User: What surface does this nanobody cover on its target, an HMA domain-containing protein?

Target: METLDHIHVFKTNLGLVCPNCEVHKLLDALDEISDWNVDCEDVDCVLRVVSEKLRPTTIINIIKSFGYECAELQ

Starting nanobody: QVQLVESGGGLAQAGGSLRLSCAASGRISLIIYTAWFRQPPGKEREFVAAGFRFDGTTYYADSVKGRFTISRDNAKNTVYLQMNSLKPEDTAVYYCAANDDGSPDYERFYDYWGQGTQVTVSS

Computed backbone of the complex, before any changes:
């Protein structure tokens, strides 16, 4: 199991993500995402996504589809 | 909450081409897959093709691979089915569908459907 290769981290301007908001619903609906969270206390609003199959560019497209900024953190 | 409107159906000759369009409107933010299904005369509705909204991932039924191409115009929220090398067995009502939960090729996971457009391919 290569868990570190499947953890993707992004700088965003998301903010608080509530259980009923559309971003939360979509991320929860994707079977390809096994876990995710947003650290709203971080200056970068870091999004962490665990996915074996999704590429970082796809995750960026998902977040941008809701009108937020999203870039991969190195 | 999502409305789907198909267009582009009609009559074609074998070996010809048609392009179907599916325009989506309403609360499209939660759509994950948009797909085409078809119902041939006297048969059950069957999967044709699906596209993932967020990248170029596509899926095709074996019967249409190499002949049909699904594509997307995100600016217009429109999905296309380019049908080339048409055969009489492609005659069917073609339905556009969208899902917000699950698998790209199972009809039961599609909650939003258009009214269908007739495609007829003559010999």
């Amino acid at each position: 199991m290569e868990t570190l290769d499947h953890i993707h981290v992004f700088k965003t301007n998301l903010g608080l993500v509530c259980p009923n908001c559309e971003v939360h619903k979509l991320l929860d609906a994707l079977d390809e995402i096994s876990d995710w969270n947003v650290d709203c206390e971080d200056v970068d609003c870091v999004l962490r996504v665990v996915s074996e199959k999704l590429r970082p560019t796809t995750i960026i497209n998902i977040i941008k589809s809701f009108g937020y900024e999203c870039a991969e953190l190195q | 909450q999502v409305q789907l409107v198909e267009s582009g159906g009609g009559l074609a000759q074998a070996g010809g081409s048609l392009r179907l369009s599916c325009a989506a409107s309403g609360r499209i933010s939660l759509i994950i897959y948009t797909a085409w299904f078809r119902q041939p005369p006297g048969k059950e509705r069957e999967f044709v093709a699906a596209g993932f909204r967020f990248d170029g991932t596509t899926y095709y039924a074996d019967s249409v691979k190499g002949r049909f191409t699904i594509s997307r115009d995100n600016a217009k929220n429109t999905v296309y089915l380019q049908m080339n090398s048409l055969k009489p067995e492609d005659t069917a009502v073609y339905y556009c569908a969208a899902n917000d939960d699950g698998s790209p090729d199972y009809e039961r996971f599609y909650d939003y459907w258009g009214q269908g457009t007739q495609v007829t391919v003559s010999s």

Reply: It covers a largely helical patch, with a hydrophobic centre and a polar rim. Every structure and outcome here reflects a prediction model's view of the interface, not a laboratory measurement. Numbering runs sequentially along each chain, without an antibody scheme.

User: Taking this nanobody as the parent, what about p.Ser29Arg with p.Phe54Leu?

Reply: In CDR1, Ser29 hydrogen-bonds to target Glu22. In CDR2, Phe54 rests against target Leu26, Ile62 and Ser65, with a backbone hydrogen bond to Asn61. The pair is expected to reduce affinity greatly. No reliable pose emerges; leucine may underfill the ring's space, though arginine could also be responsible.

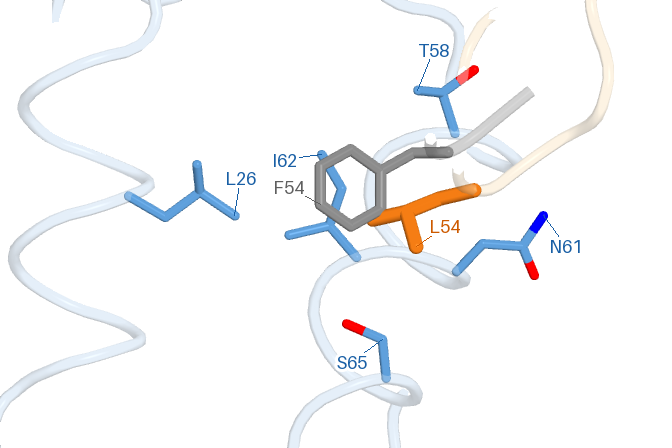
Binder p.Phe54Leu is shown with the old side chain gray, the new one orange, and target residues, including Leu26 and Ile62, blue. Each close-up shows one of several predicted models, with close polar atoms joined by dashes; a bond that most other predictions lack is treated as absent in the text.

User: And p.Arg27Ser with p.Asp55Arg?

Reply: Arg27 in CDR1 forms a salt bridge with target Glu22, while Asp55 in CDR2 touches and hydrogen-bonds to target Thr58. Expected affinity is sharply reduced, and placement is uncertain. Two polar anchors are plausibly lost together.

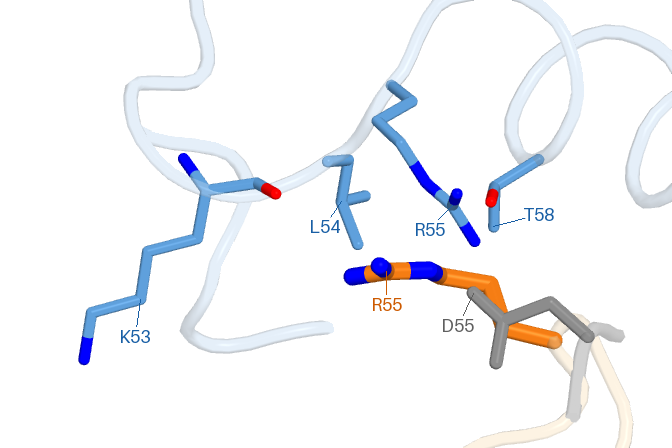
Binder p.Asp55Arg is overlaid on the parent's pose near target Arg55 and Thr58.

User: How about p.Phe54Val with p.Asp101Thr?

Reply: Phe54 covers the target's hydrophobic centre, while Asp101 in CDR3 only grazes target Ala29. This candidate is expected to reduce affinity severely. It has no dependable pose, perhaps because valine cannot reach as far as the ring.

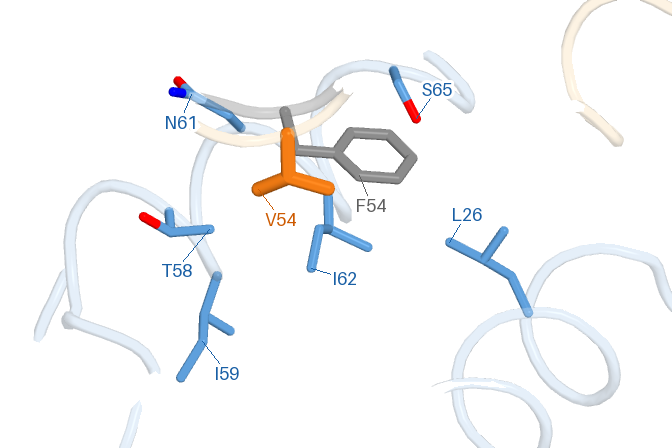
Binder p.Phe54Val is overlaid on the parent's pose beside target Leu26 and Ile62.

User: What do p.Gly56Asp, p.Thr57Ser and p.Arg108Tyr do?

Reply: Gly56 and Thr57 in CDR2 and Arg108 in CDR3 have no lasting target contact. Replacing them is expected to reduce affinity. The new residues make none either, but binder Leu30 loses its packing against target Lys25, suggesting an indirect effect.

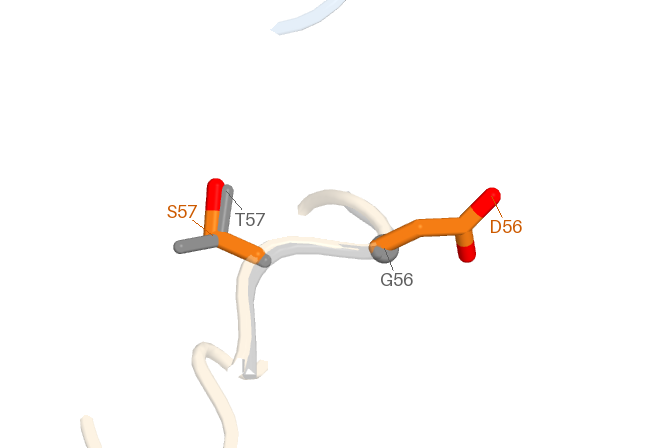
Binder p.Gly56Asp and p.Thr57Ser appear with no target residue near enough to draw.

User: What about p.Phe54Leu with p.Asp100Tyr?

Reply: Phe54 lies against target Leu26 and Ile62, and Asp100 in CDR3 skims target Ala29. A large reduction in affinity is expected, with no settled pose. Both candidates carrying binder Leu54 fare alike, which casts suspicion on it without isolating it.

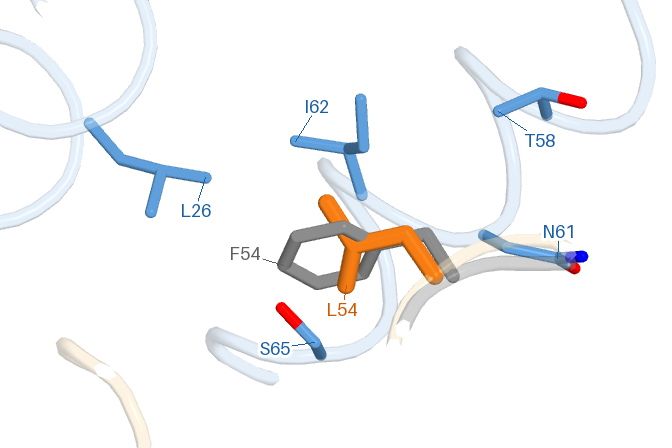
Binder p.Phe54Leu is overlaid on the parent's pose near target Leu26, Ile62 and Ser65.

User: And p.Ile31Val, p.Gly102Ser and p.Arg108Glu?

Reply: Ile31 in CDR1 brushes target Leu26, Gly102 in CDR3 brushes target Asp31, and Arg108 has no steady partner. The combination is expected to enhance affinity and becomes the parent. Ser102 packs against and hydrogen-bonds to target Asp31, while Val31 and Glu108 make no stable contact. Binder Phe52 also reaches target Leu54, although binder Asp101 now lies near the similarly charged Asp31. Serine's hydroxyl plausibly suits this acidic loop, but its contribution is not isolated.

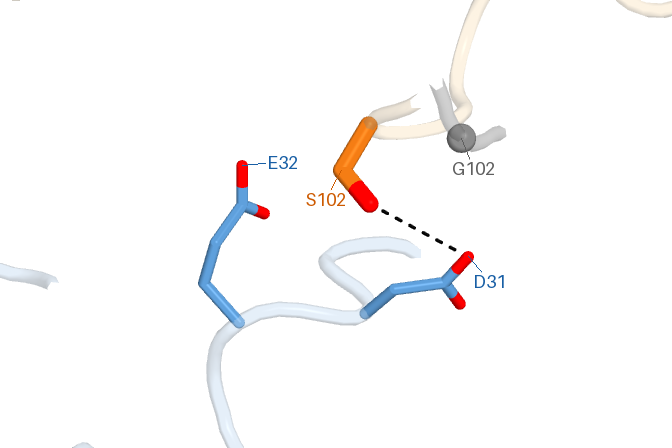
Binder p.Gly102Ser appears by target Asp31 and Glu32, with the earlier binder overlaid on the candidate's pose.

User: How do p.Ile32Thr and p.Phe54Met fare?

Reply: Ile32 in CDR1 nestles against target Leu26, Ala29 and Leu30, and Phe54 against target Leu26 and Ile62. These substitutions are expected to reduce affinity greatly. No convincing pose remains; polar threonine and flexible methionine probably cover the hydrophobic centre poorly.

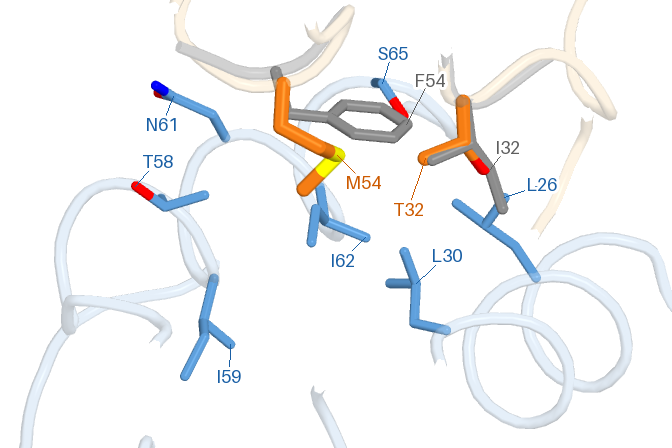
Binder p.Ile32Thr and p.Phe54Met are overlaid on the parent's pose near target Leu26, Leu30 and Ile62.

User: What of p.Arg27Lys with p.Asp100Leu?

Reply: Arg27 pairs with target Glu22 but sits near the target's positive Lys25; Asp100 grazes target Ala29. Expected affinity is essentially unchanged, so the parent stays. Lys27 holds no steady contact, Leu100 still only grazes Ala29, and binder Tyr33 loses a hydrogen bond to target Glu32. The salt bridge may be worth little with a like charge nearby.

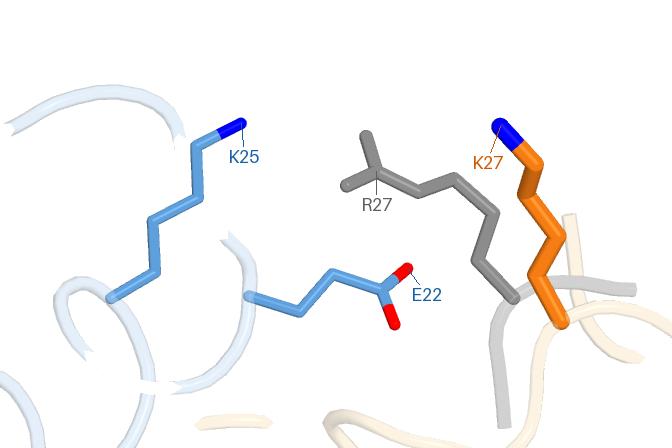
Binder p.Arg27Lys is shown with target Glu22 and Lys25.

User: And p.Arg27His with p.Asp101Arg?

Reply: Both old residues face like charges: Arg27 is near target Lys25 while bridging to Glu22, and Asp101 is near target Asp31. Enhanced affinity is expected, making this the new parent. His27 hydrogen-bonds to Glu22, and Arg101 has no steady partner. Binder Ser102 now bonds to target Glu32 and the Asp31 backbone instead of the Asp31 side chain. Binder Tyr33 loses its bond to Glu32, and binder Phe52 leaves target Leu54. Relief of two repulsions may explain the gain.

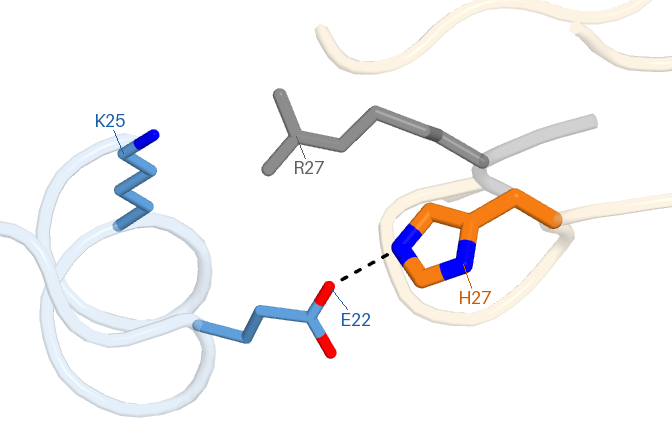
Binder p.Arg27His is shown with target Glu22 and Lys25.

User: What about p.Leu30Phe, p.Phe54Ser and p.Ser102Tyr?

Reply: Binder Leu30 in CDR1 leans on target Glu22, Lys25 and Leu26, Phe54 covers the centre, and Ser102 holds the acidic loop. This candidate is expected to reduce affinity drastically. With three contact positions altered and no trustworthy pose, the causes cannot be separated.

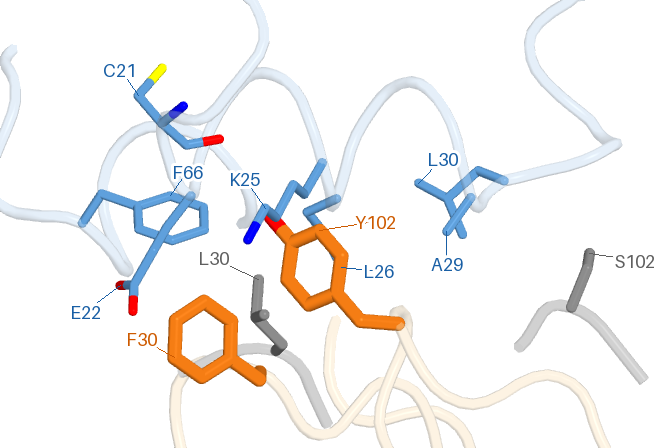
Binder p.Ser102Tyr and p.Leu30Phe are overlaid on the parent's pose with target Glu22, Lys25 and Leu26.

User: And p.Ser29Tyr with p.Arg53Ser?

Reply: Ser29 hydrogen-bonds to target Glu22, while Arg53 in CDR2 just reaches target Ser65. Affinity is expected to be much reduced, and the pose is unresolved. Tyrosine may be too long to reproduce serine's bond.

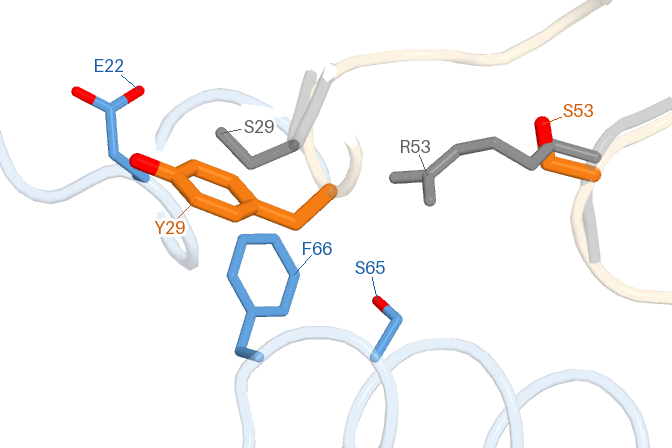
Binder p.Ser29Tyr and p.Arg53Ser appear with target Glu22, Ser65 and Phe66.

User: What happens with p.His27Arg, p.Gly56Asp and p.Glu108Arg?

Reply: His27 bonds to target Glu22; Gly56 and Glu108 lack steady contacts. The set is expected to reduce affinity. Yet Arg27 forms a salt bridge with Glu22, Asp56 forms one with target Arg55, and binder Ser29 meets target Phe66, while Arg108 stays unengaged. These contacts do not explain the loss. Both candidates with Asp56 decline, so the loop may prefer glycine's flexibility.

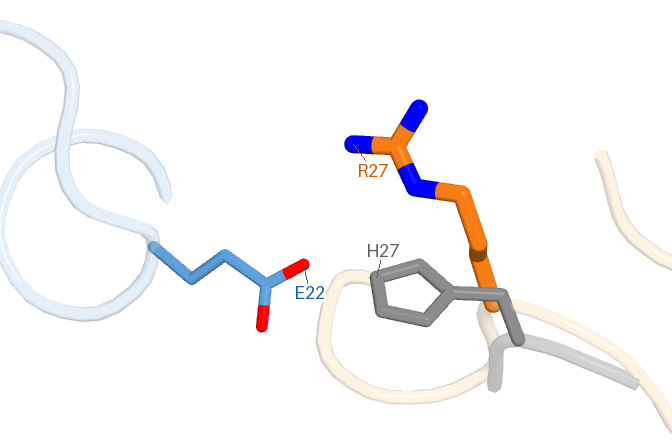
Binder p.His27Arg is shown beside target Glu22.

User: How about p.Arg53Lys with p.Phe54Arg?

Reply: Arg53 skims target Ser65, and Phe54 contacts target Leu26, Asn61, Ile62 and Ser65. A steep reduction in affinity is expected, without a credible pose. Putting a charge on the hydrophobic centre is the likelier cause.

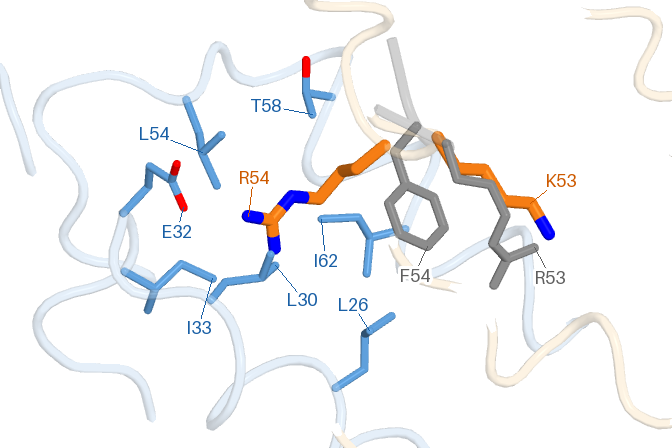
Binder p.Phe54Arg and p.Arg53Lys are overlaid on the parent's pose near target Leu26, Leu30 and Ile62.

User: And p.Asp100Tyr with p.Ser102Tyr?

Reply: Asp100 grazes target Ala29, while Ser102 bonds to target Glu32 and the Asp31 backbone. The two tyrosines are expected to reduce affinity greatly. Tyr100 still only grazes Ala29, Tyr102 scarcely meets Asp31, and serine's bonds vanish. Binder Ser29 gains contact with target Phe66, while Phe54 stops packing against target Asn61. The acidic loop seems to favor a small hydrogen-bond donor.

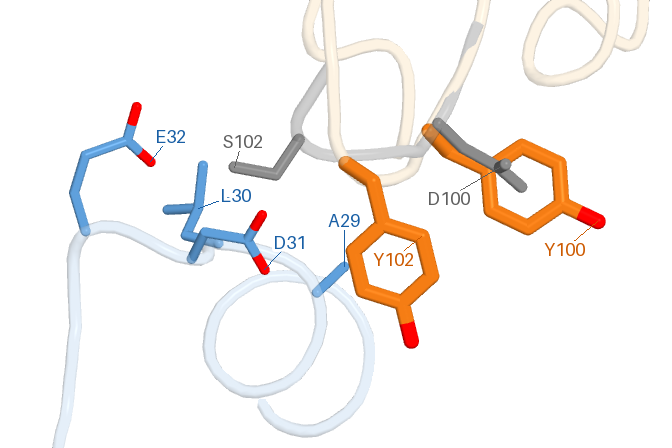
Binder p.Ser102Tyr and p.Asp100Tyr appear with target Ala29, Asp31 and Glu32.

User: What about p.Phe52Arg with p.Ser102Tyr?

Reply: Phe52 in CDR2 rests on target Leu30 and Thr58, and Ser102 bonds to the acidic loop. Expected affinity is heavily reduced, with no clear placement. Arginine may suit that nonpolar contact poorly, but Tyr102 could account for the loss.

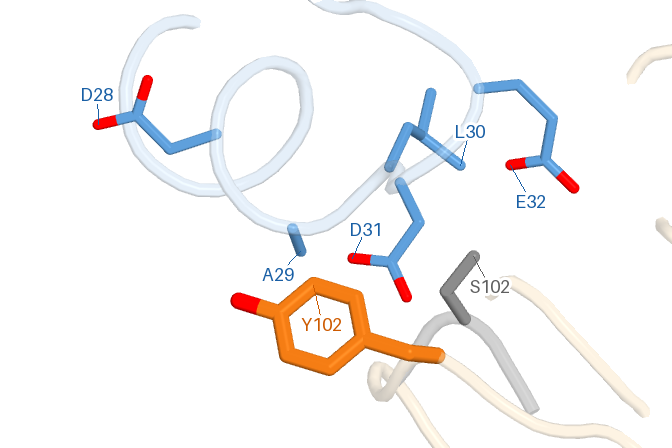
Binder p.Ser102Tyr is overlaid on the parent's pose near target Asp31 and Glu32.

User: And p.Phe54Trp with p.Ser102Lys?

Reply: Phe54 occupies the centre, and Ser102 bonds to target Asp31 and Glu32. Together the substitutions are expected to reduce affinity sharply. Trp54 keeps most of the ring's contacts and hydrogen-bonds to target Ser65. Binder Tyr33 and Phe52 regain target Glu32 and Leu54, respectively. Lys102 touches Asp31 but lacks serine's bonds, a plausible cause, although tryptophan's bulk may contribute.

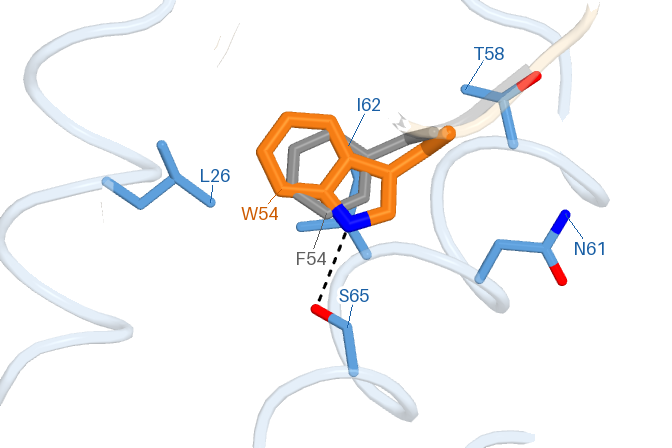
Binder p.Phe54Trp is shown with target Leu26, Asn61, Ile62 and Ser65.

User: Which design comes out best?

Reply: The parent carrying p.Arg27His, p.Ile31Val, p.Asp101Arg, p.Gly102Ser and p.Arg108Glu does. Together these are expected to enhance affinity greatly over the start, with a confidently predicted interface.

Its sequence: QVQLVESGGGLAQAGGSLRLSCAASGHISLVIYTAWFRQPPGKEREFVAAGFRFDGTTYYADSVKGRFTISRDNAKNTVYLQMNSLKPEDTAVYYCAANDRSSPDYEEFYDYWGQGTQVTVSS

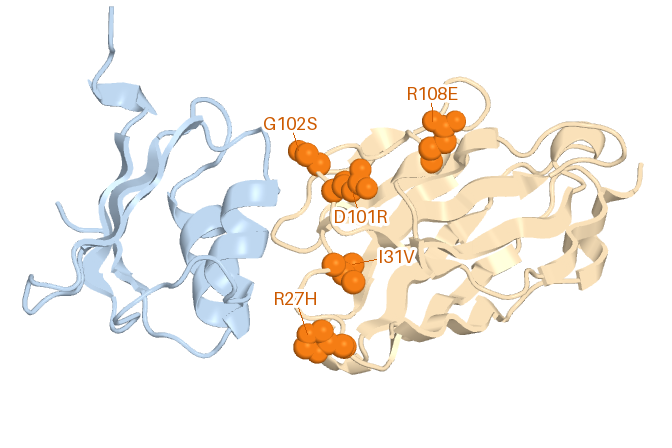
The whole complex shows the target pale blue and the binder pale orange, with side chains that differ from the start as orange spheres.

User: What does this target want from a binder?

Reply: The predictions favor hydrophobic binder residues Leu30, Ile32, Phe52 and Phe54 over the patch around target Leu26, Leu30 and Ile62. At the rim, they favor compact hydrogen-bonding side chains: His27 and Ser29 for target Glu22, Asp55 for target Thr58, and Ser102 for target Asp31 and Glu32.

They argue against replacing binder Phe54, putting long or bulky residues at binder positions 29 or 102, introducing Asp56, or placing like charges near target Lys25 and Asp31. Extra salt bridges do not guarantee higher predicted affinity. Because every candidate combines substitutions, each single-position preference remains an inference.